The target is a DUF465 domain-containing protein from Pseudomonadota, with the sequence: MFPEYRDLISRLKNDDPHFSRLYDKHNNLDQHIQDIEAVRATGTSLDIEKLKKEKLHLKDQIYAILKNGA

The starting binder is an antibody Fv, its heavy chain (HC) and light chain (LC) each numbered sequentially: VH: QVQLVQSGAEVKKPGASVKVSCKASGYTFTQYIMHWVRQAPGQGLEWVGWIIAEDGAAFYAQKFRGRVTMTRDTSISTAYMELSRLRSDDTAVYYCARAEGDIFHYSYGLAPWGRGTLVTVSS VL: QAVLTQPPSVSGAPGQRVTISCTGSSSFNIGNSFVHWYQQLPGTAPKLLIYENDLRPSGVPDRFSGSKSGTSASLAITGLQAEDEADYYCQSRDYSLRESVFGGGTQLTVL

The two are predicted to dock like this:
Amino acid sequence: MFPEYRDLISRLKNDDPHFSRLYDKHNNLDQHIQDIEAVRATGTSLDIEKLKKEKLHLKDQIYAILKNGA
Amino acid sequence: QVQLVQSGAEVKKPGASVKVSCKASGYTFTQYIMHWVRQAPGQGLEWVGWIIAEDGAAFYAQKFRGRVTMTRDTSISTAYMELSRLRSDDTAVYYCARAEGDIFHYSYGLAPWGRGTLVTVSS
Amino acid sequence: QAVLTQPPSVSGAPGQRVTISCTGSSSFNIGNSFVHWYQQLPGTAPKLLIYENDLRPSGVPDRFSGSKSGTSASLAITGLQAEDEADYYCQSRDYSLRESVFGGGTQLTVL
């Protein structure tokens, strides 16, 4: 995610607990969505679209931090 | 009070199967993921897999794929783990443990835990 | 197999501070994932002590704290008490395997 900011991401994950939490939360949600999609049977009632919207929101927050700190 | 009550200890021979139960109370069973974790005597914790209580979809650690099946019965708020083709190194305490948050809060931290079910596999 | 490395044992006197480290390997970088911590008293099930790097569940005293910096996580226990004598495990996810992984455990002795 955001390979053009790789060095900044590495520094912020070390130095900024708020950024580190957002980054970890996004990655955890991304993996959770992938795990659900890998096991999902046809006709499940789980609302995966709600999770995908939350993931996009976290990605936007991460991007806002990165573009302002670059 | 959130509780997880597990079935009693089992003694099995190599090649047999075991099915452990975990009855949940004090929360909405279908809103959470249930995990299974085992601990061999004197050893550390080993993750086995998880099941989504609502729809029964499950994901297993690679080590156990092909030998483990996780199911649930939502009418009695009970999760099950079945391990087949048992070997002596499957001797362990098997814990159920609920995801700390519901399915939409996606925490893989585990609380609460059942008290464990000892499965002994001996020839 | 993914490995989370913890010291096998740590010790401290009552009232002291101890820390327990949790590190991944070159093939398992915990810098991108939450770390959770568990306390296991002898003969009992594990208990969630810290989740999502640094959050405490209700009922866990504030002398237990967690942190993560870069690729290393740490559990700190201040004001050490005799009842803190237990095994402690970290846990994280290996995203390449889609698996939860526990550290090998740390035996805390209170002198």

All structures and binding outcomes described here are computational predictions rather than measurements.

## Variant 1: LC position 55

The first edit is LC Leu55 to Glu, in CDR-L2, where the leucine rests against target Arg21. With this edit applied, predicted binding is about the same, and the starting design remains the baseline. The glutamate keeps the contact and adds a salt bridge. Because LC Glu52 and Asp54 already pair with that arginine, a third acid may have little to add.

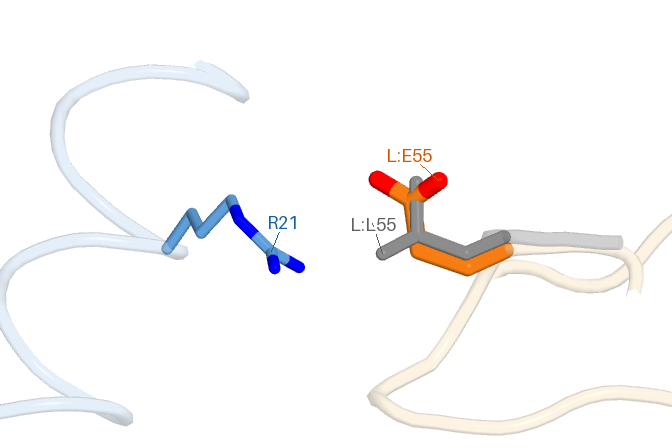
LC Leu55 to Glu beside target Arg21, with the old side chain in gray, the new one in orange and the target in blue. Throughout, dashed lines are the polar contacts of just the one model drawn; the discussion ignores those that don't recur across predictions.

## Variant 2: LC positions 54, 93 and 95

This variant combines LC Asp54 to Asn, Arg93 to Ser and Tyr95 to Leu. Asp54 and Arg93 form salt bridges with target Arg21 and Asp35, respectively, while Tyr95 lies against target Asn27 and Gln31 and hydrogen-bonds to the Asn28 backbone.

For predicted binding, the combination is harmful, and it is dropped. Asn54 holds the target arginine by only a hydrogen bond, Ser93 merely grazes target Asn28, and Leu95 keeps the packing without the hydrogen bond. Losing two salt bridges is a plausible cause, though no edit is isolated.

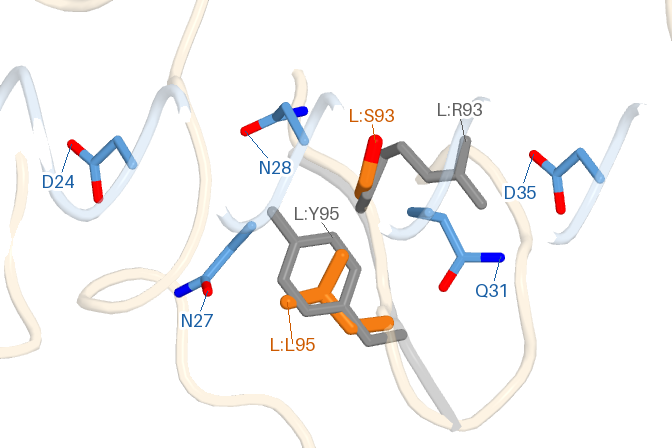
LC Tyr95 to Leu and Arg93 to Ser, with target Asn27, Asn28, Gln31 and Asp35.

## Variant 3: HC position 108, LC positions 52 and 98

The edits are HC Tyr108 to Leu, LC Glu52 to Tyr and LC Arg98 to Tyr. Tyr108 contacts target Asn28 and hydrogen-bonds to His32. Glu52 pairs with target Arg21, and Arg98 bonds to target Gln34 and Asp35.

Relative to the baseline, this set is predicted to be highly detrimental and is discarded. The binder cannot be placed reliably on the target, so its new contacts are unknown. Removing charged partners from two separate loops may contribute.

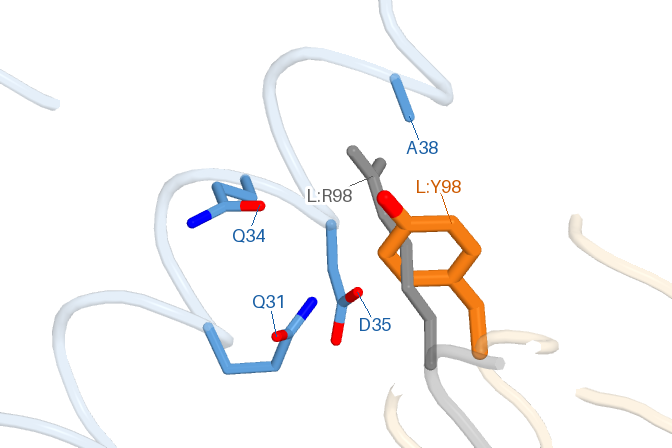
LC Arg98 to Tyr, with target Gln31, Gln34, Asp35 and Ala38.

## Variant 4: LC position 95

LC Tyr95 to Phe removes the hydroxyl from the CDR-L3 residue that contacts target Asn27 and Gln31 and bonds to the Asn28 backbone. The edit improves modelled binding and enters the baseline.

Phe95 gives up that bond but lies against all three target residues, and its own backbone bonds to Gln31. Elsewhere, HC Ile52 gains contact with target Ile36, while HC Tyr106 and LC Asn32 each lose a backbone hydrogen bond. The fit of the ring appears to matter more here than the hydroxyl.

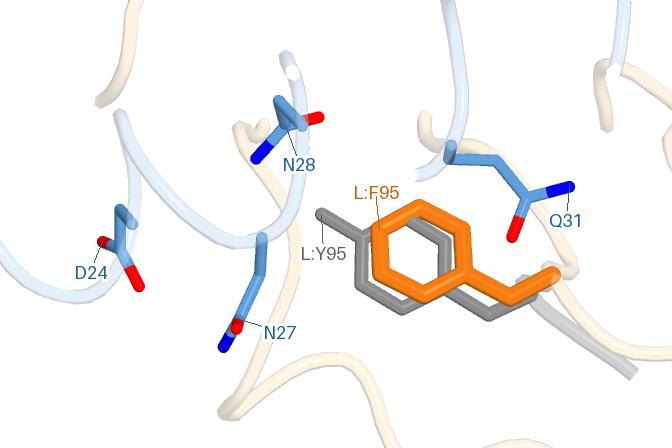
LC Tyr95 to Phe, with target Asp24, Asn27, Asn28 and Gln31.

## Variant 5: HC position 58, LC positions 32 and 95

HC Ala58 to Phe accompanies LC Asn32 to Phe and LC Phe95 to Val. Ala58 hardly reaches target Val39, Asn32 hydrogen-bonds to target Lys13, and Phe95 covers target Asn27, Asn28 and Gln31.

The computed effect on binding is unfavorable, so the baseline stands. Phe58 and Phe32 reach target Thr42 and Tyr23, respectively, but the bond to Lys13 disappears, and Val95 touches only target Gln31. The added bulk may not compensate for these losses.

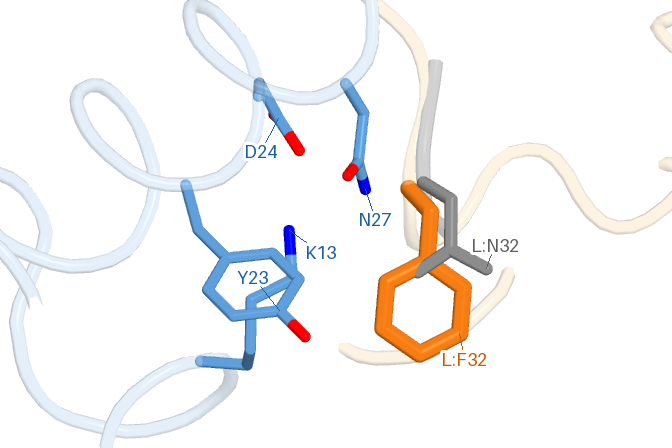
LC Asn32 to Phe, with target Lys13, Tyr23, Asp24 and Asn27.

## Variant 6: LC position 93

LC Arg93 to Tyr replaces a residue that pairs with target Asp35, touches Gln31 and bonds to the Asn28 backbone. With tyrosine in place, binding is expected to be roughly maintained, and the baseline keeps arginine.

Tyr93 still touches target Gln31, and both it and HC Tyr108 now hydrogen-bond to target Asp35. Neutral donors may thus stand in for this salt bridge.

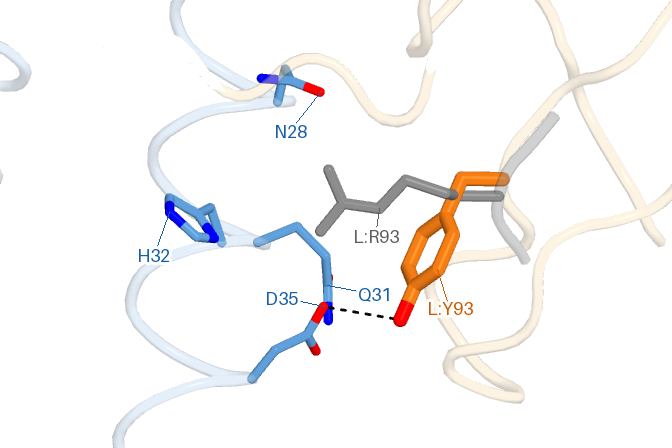
LC Arg93 to Tyr, with target Asn28, Gln31, His32 and Asp35.

## Variant 7: HC position 104, LC positions 31 and 32

The edits are HC Phe104 to Tyr, LC Gly31 to Asp and LC Asn32 to Gly. Phe104, in CDR-H3, sits against target Lys50 and Leu51. In CDR-L1, Asn32 and the backbone of Gly31 hydrogen-bond to target Lys13.

For predicted binding, the set is beneficial, and all three edits are carried forward. Tyr104 extends its packing to target Leu46 and Asp47 and bonds to the Asp47 backbone. Asp31 forms a salt bridge with target Lys13, while the Gly32 backbone bonds to target Asn27 and Asn28. Both the added hydroxyl and the complementary charge could help, although this variant cannot divide the credit.

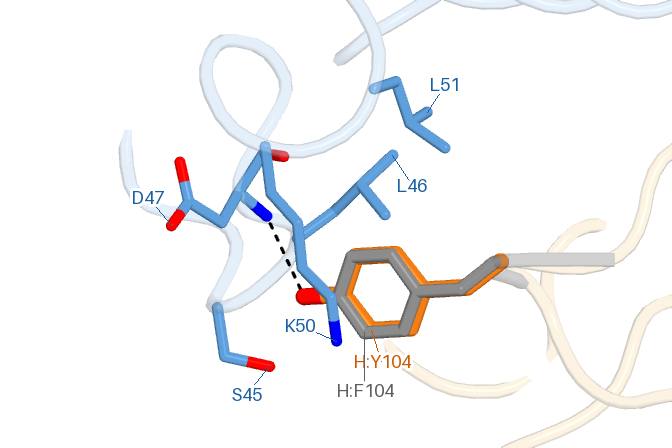
HC Phe104 to Tyr, with target Leu46, Asp47, Lys50 and Leu51.

## Variant 8: HC position 55

HC Asp55 to Asn neutralizes a CDR-H2 residue that touches Ala41 and Thr44 in a target loop. Relative to the baseline, the edit is predicted to make little difference to binding, and it is not adopted.

Asn55 keeps both contacts, which suggests that these uncharged neighbors accept an acid or an amide. Farther away, HC Tyr108 gains a bond to target Asp35 and HC Tyr106 loses some packing.

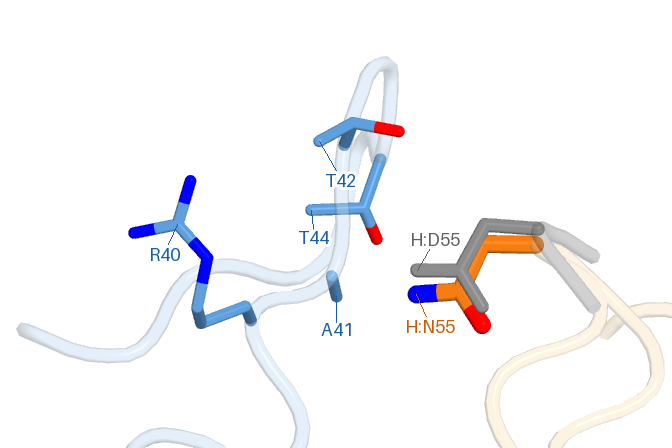
HC Asp55 to Asn, with target Arg40, Ala41, Thr42 and Thr44.

## Variant 9: LC positions 52, 53 and 93

Consider LC Glu52 to Asp, Asn53 to Lys and Arg93 to Leu. Glu52 pairs with target Arg21, Asn53 hydrogen-bonds to target Asp24, and Arg93 touches target Gln31 and pairs with Asp35. Together, the edits greatly worsen modelled binding, and none is kept.

Asp52 retains its salt bridge but lies near the similarly charged target Asp24. Lys53 loses the hydrogen bond and brings a positive charge close to target Arg21, while Leu93 cannot pair with target Asp35. Repulsion probably compounds the loss of polar contacts.

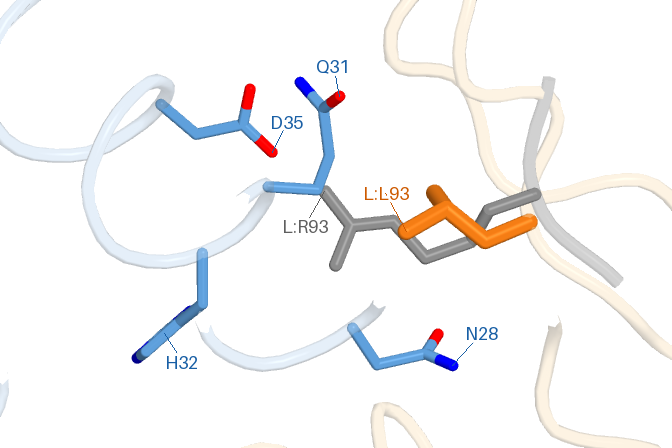
LC Arg93 to Leu, with target Asn28, Gln31, His32 and Asp35.

## Variant 10: LC position 31

LC Asp31 to Glu lengthens the acid paired with target Lys13 by one methylene. The predicted effect on binding is unfavorable, and aspartate stays.

Glu31 makes the same packing contact and salt bridge, so the contacts do not explain the result. One possibility is that the more flexible side chain costs more to hold in place.

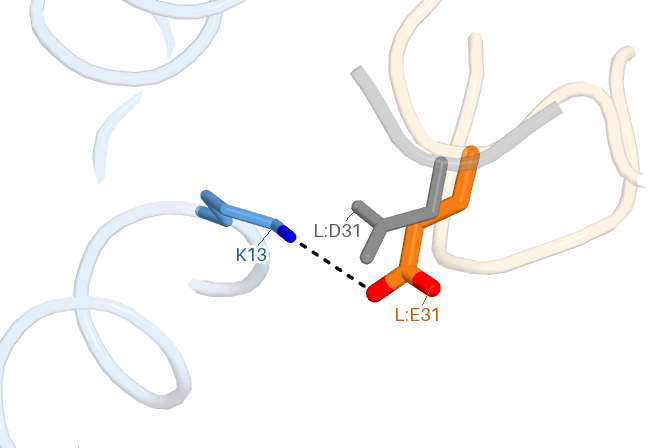
LC Asp31 to Glu, with target Lys13.

## Variant 11: LC positions 33, 34 and 55

This variant joins LC Ser33 to His, Phe34 to Lys and Leu55 to Trp. Ser33 only brushes target Asp24 and Asn28, Phe34 lies across target Asp24, Lys25 and Asn28, and Leu55 touches target Arg21.

With these edits applied, predicted binding is sharply reduced, and the baseline is retained. No dependable arrangement of the complex emerges, so any explanation is tentative. Lysine would replace a flat packing surface with a positive charge near target Lys25, and the two larger side chains might crowd the interface.

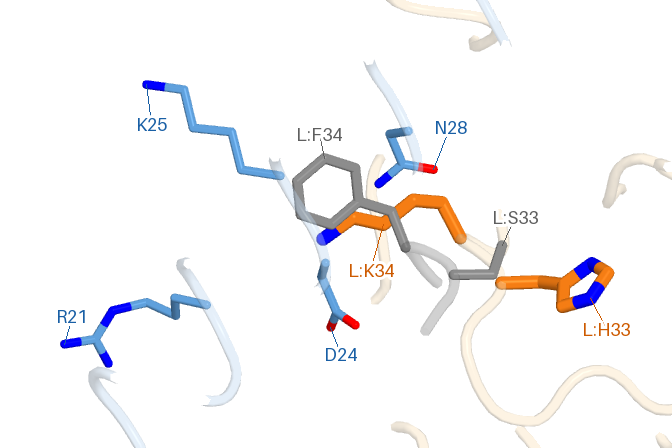
LC Phe34 to Lys and Ser33 to His, with target Arg21, Asp24, Lys25 and Asn28.

## Variant 12: HC positions 55 and 57, LC position 55

HC Asp55 to Asn and LC Leu55 to Glu return alongside HC Ala57 to Gly. Asp55 touches target Ala41 and Thr44, Leu55 touches target Arg21, and Ala57 rests on target Val39.

For computed binding, the combination is beneficial, and it becomes the baseline. HC Asn55 hydrogen-bonds to target Thr44, LC Glu55 pairs with target Arg21, and HC Gly57 scarcely meets target Val39. HC Glu54 gains packing against target Thr44 and Leu46, as does HC Ile103 against target Ile36, although HC Phe59 leaves target Val39.

The two returning edits each changed little alone. Glycine may let CDR-H2 settle differently against the target loop, but it is not tested separately, and the gain may require the combination.

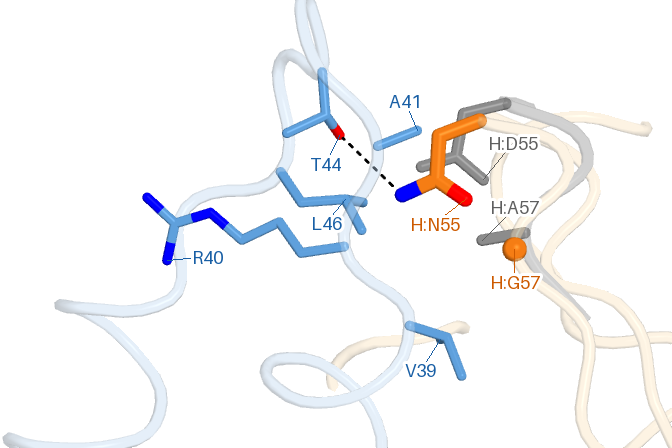
HC Asp55 to Asn and Ala57 to Gly, with target Val39, Ala41, Thr44 and Leu46.

## Variant 13: HC positions 57 and 106, LC position 95

The edits are HC Gly57 to Thr, HC Tyr106 to Trp and LC Phe95 to Tyr. Gly57 grazes target Val39, and Phe95 covers target Asn27, Asn28 and Gln31. Tyr106 nestles among target Lys25, Asn28, Leu29 and His32 and hydrogen-bonds to target Glu54.

Relative to the baseline, the set is expected to be strongly detrimental to binding and is dropped. Trp106 has only a contact with target His32 and a backbone bond to Asn28. Thr57 reaches target Val39, while Tyr95 loses target Asn28. A poor fit of the larger indole is plausible, but the other edits also alter positions changed in earlier gains.

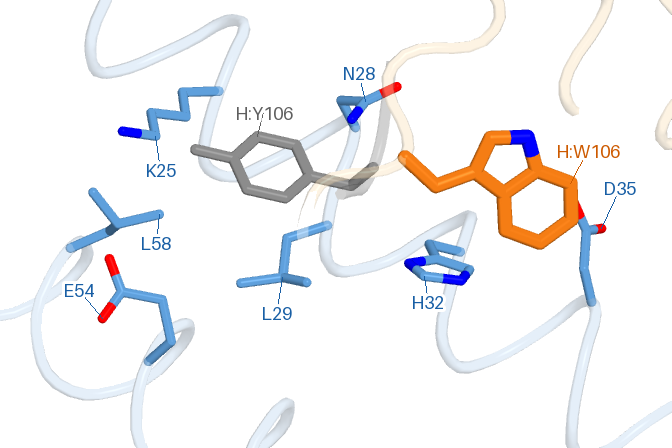
HC Tyr106 to Trp, with target Lys25, Asn28, Leu29, His32 and Glu54.

## Variant 14: HC position 52

Consider HC Ile52 to Leu, which moves the branch point of a side chain resting on target Ile36. It worsens predicted binding, so isoleucine stays.

Leu52 contacts target Leu46 instead, while HC Glu54 loses its packing there and HC Asn55 leaves target Ala41. Since the two isomers are similarly hydrophobic, shape is the likely difference.

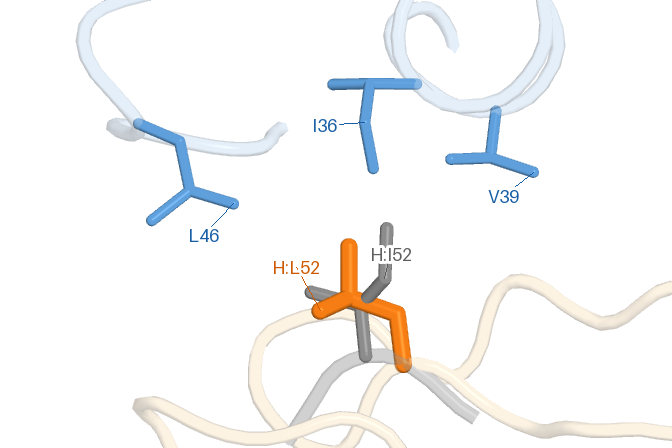
HC Ile52 to Leu, with target Ile36, Val39 and Leu46.

## Variant 15: HC position 104

HC Tyr104 to Phe removes the hydroxyl from a residue that lies against target Asp47, Lys50 and Leu51 and bonds to the Asp47 backbone. The modelled effect on binding is unfavorable, and tyrosine is kept.

Phe104 preserves the packing but loses the hydrogen bond. This reversal isolates one edit from variant 7 and suggests that the hydroxyl itself contributes.

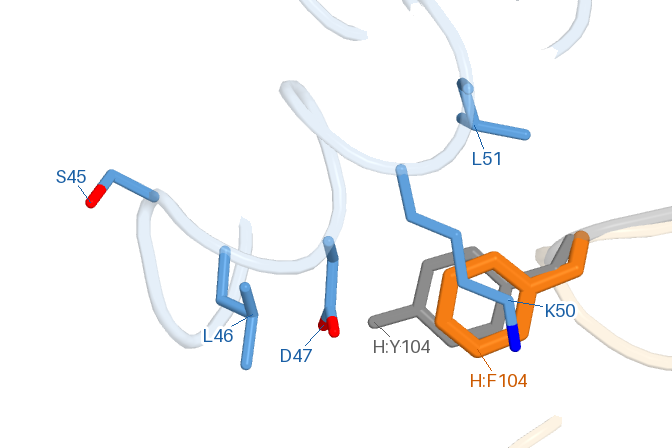
HC Tyr104 to Phe, with target Leu46, Asp47, Lys50 and Leu51.

## The resulting design and the target's preferences

The best design is variant 12, which is predicted to bind far better than the start. It carries HC Asp55 to Asn, Ala57 to Gly and Phe104 to Tyr, together with LC Gly31 to Asp, Asn32 to Gly, Leu55 to Glu and Tyr95 to Phe.

Its sequence is: VH: QVQLVQSGAEVKKPGASVKVSCKASGYTFTQYIMHWVRQAPGQGLEWVGWIIAENGGAFYAQKFRGRVTMTRDTSISTAYMELSRLRSDDTAVYYCARAEGDIYHYSYGLAPWGRGTLVTVSS VL: QAVLTQPPSVSGAPGQRVTISCTGSSSFNIDGSFVHWYQQLPGTAPKLLIYENDERPSGVPDRFSGSKSGTSASLAITGLQAEDEADYYCQSRDFSLRESVFGGGTQLTVL

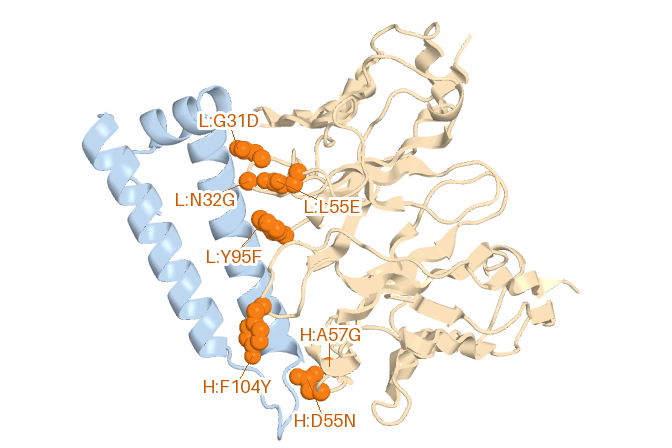
The whole final complex, with the target in pale blue, the binder in pale orange and side chains that differ from the start as orange spheres.

The predictions favor a light chain that complements the charges on the target's helices. Target Lys13 pairs with LC Asp31, which is preferred over glutamate. Target Arg21 meets LC Glu52, Asp54 and Glu55, and target Asp24 meets LC Asn53 and Lys68. Target Asp35 pairs with LC Arg93 and Arg98, although tyrosine is tolerated at position 93.

Aromatic residues at LC 34 and 95 and HC 104, 106 and 108 supply much of the modelled packing. The value of a hydroxyl depends on the site: tyrosine is favored at HC 104 and phenylalanine at LC 95. Near target Ile36 and the following loop, HC Ile52 is preferred over leucine, while HC Asn55 and Gly57, like LC Gly32 elsewhere, are supported only in combination.

The predictions argue against removing several salt bridges at once, placing like charges near target Arg21 or Asp24, and exchanging the interface rings for nonaromatic or bulkier side chains, though each of these cautions rests on variants with several edits.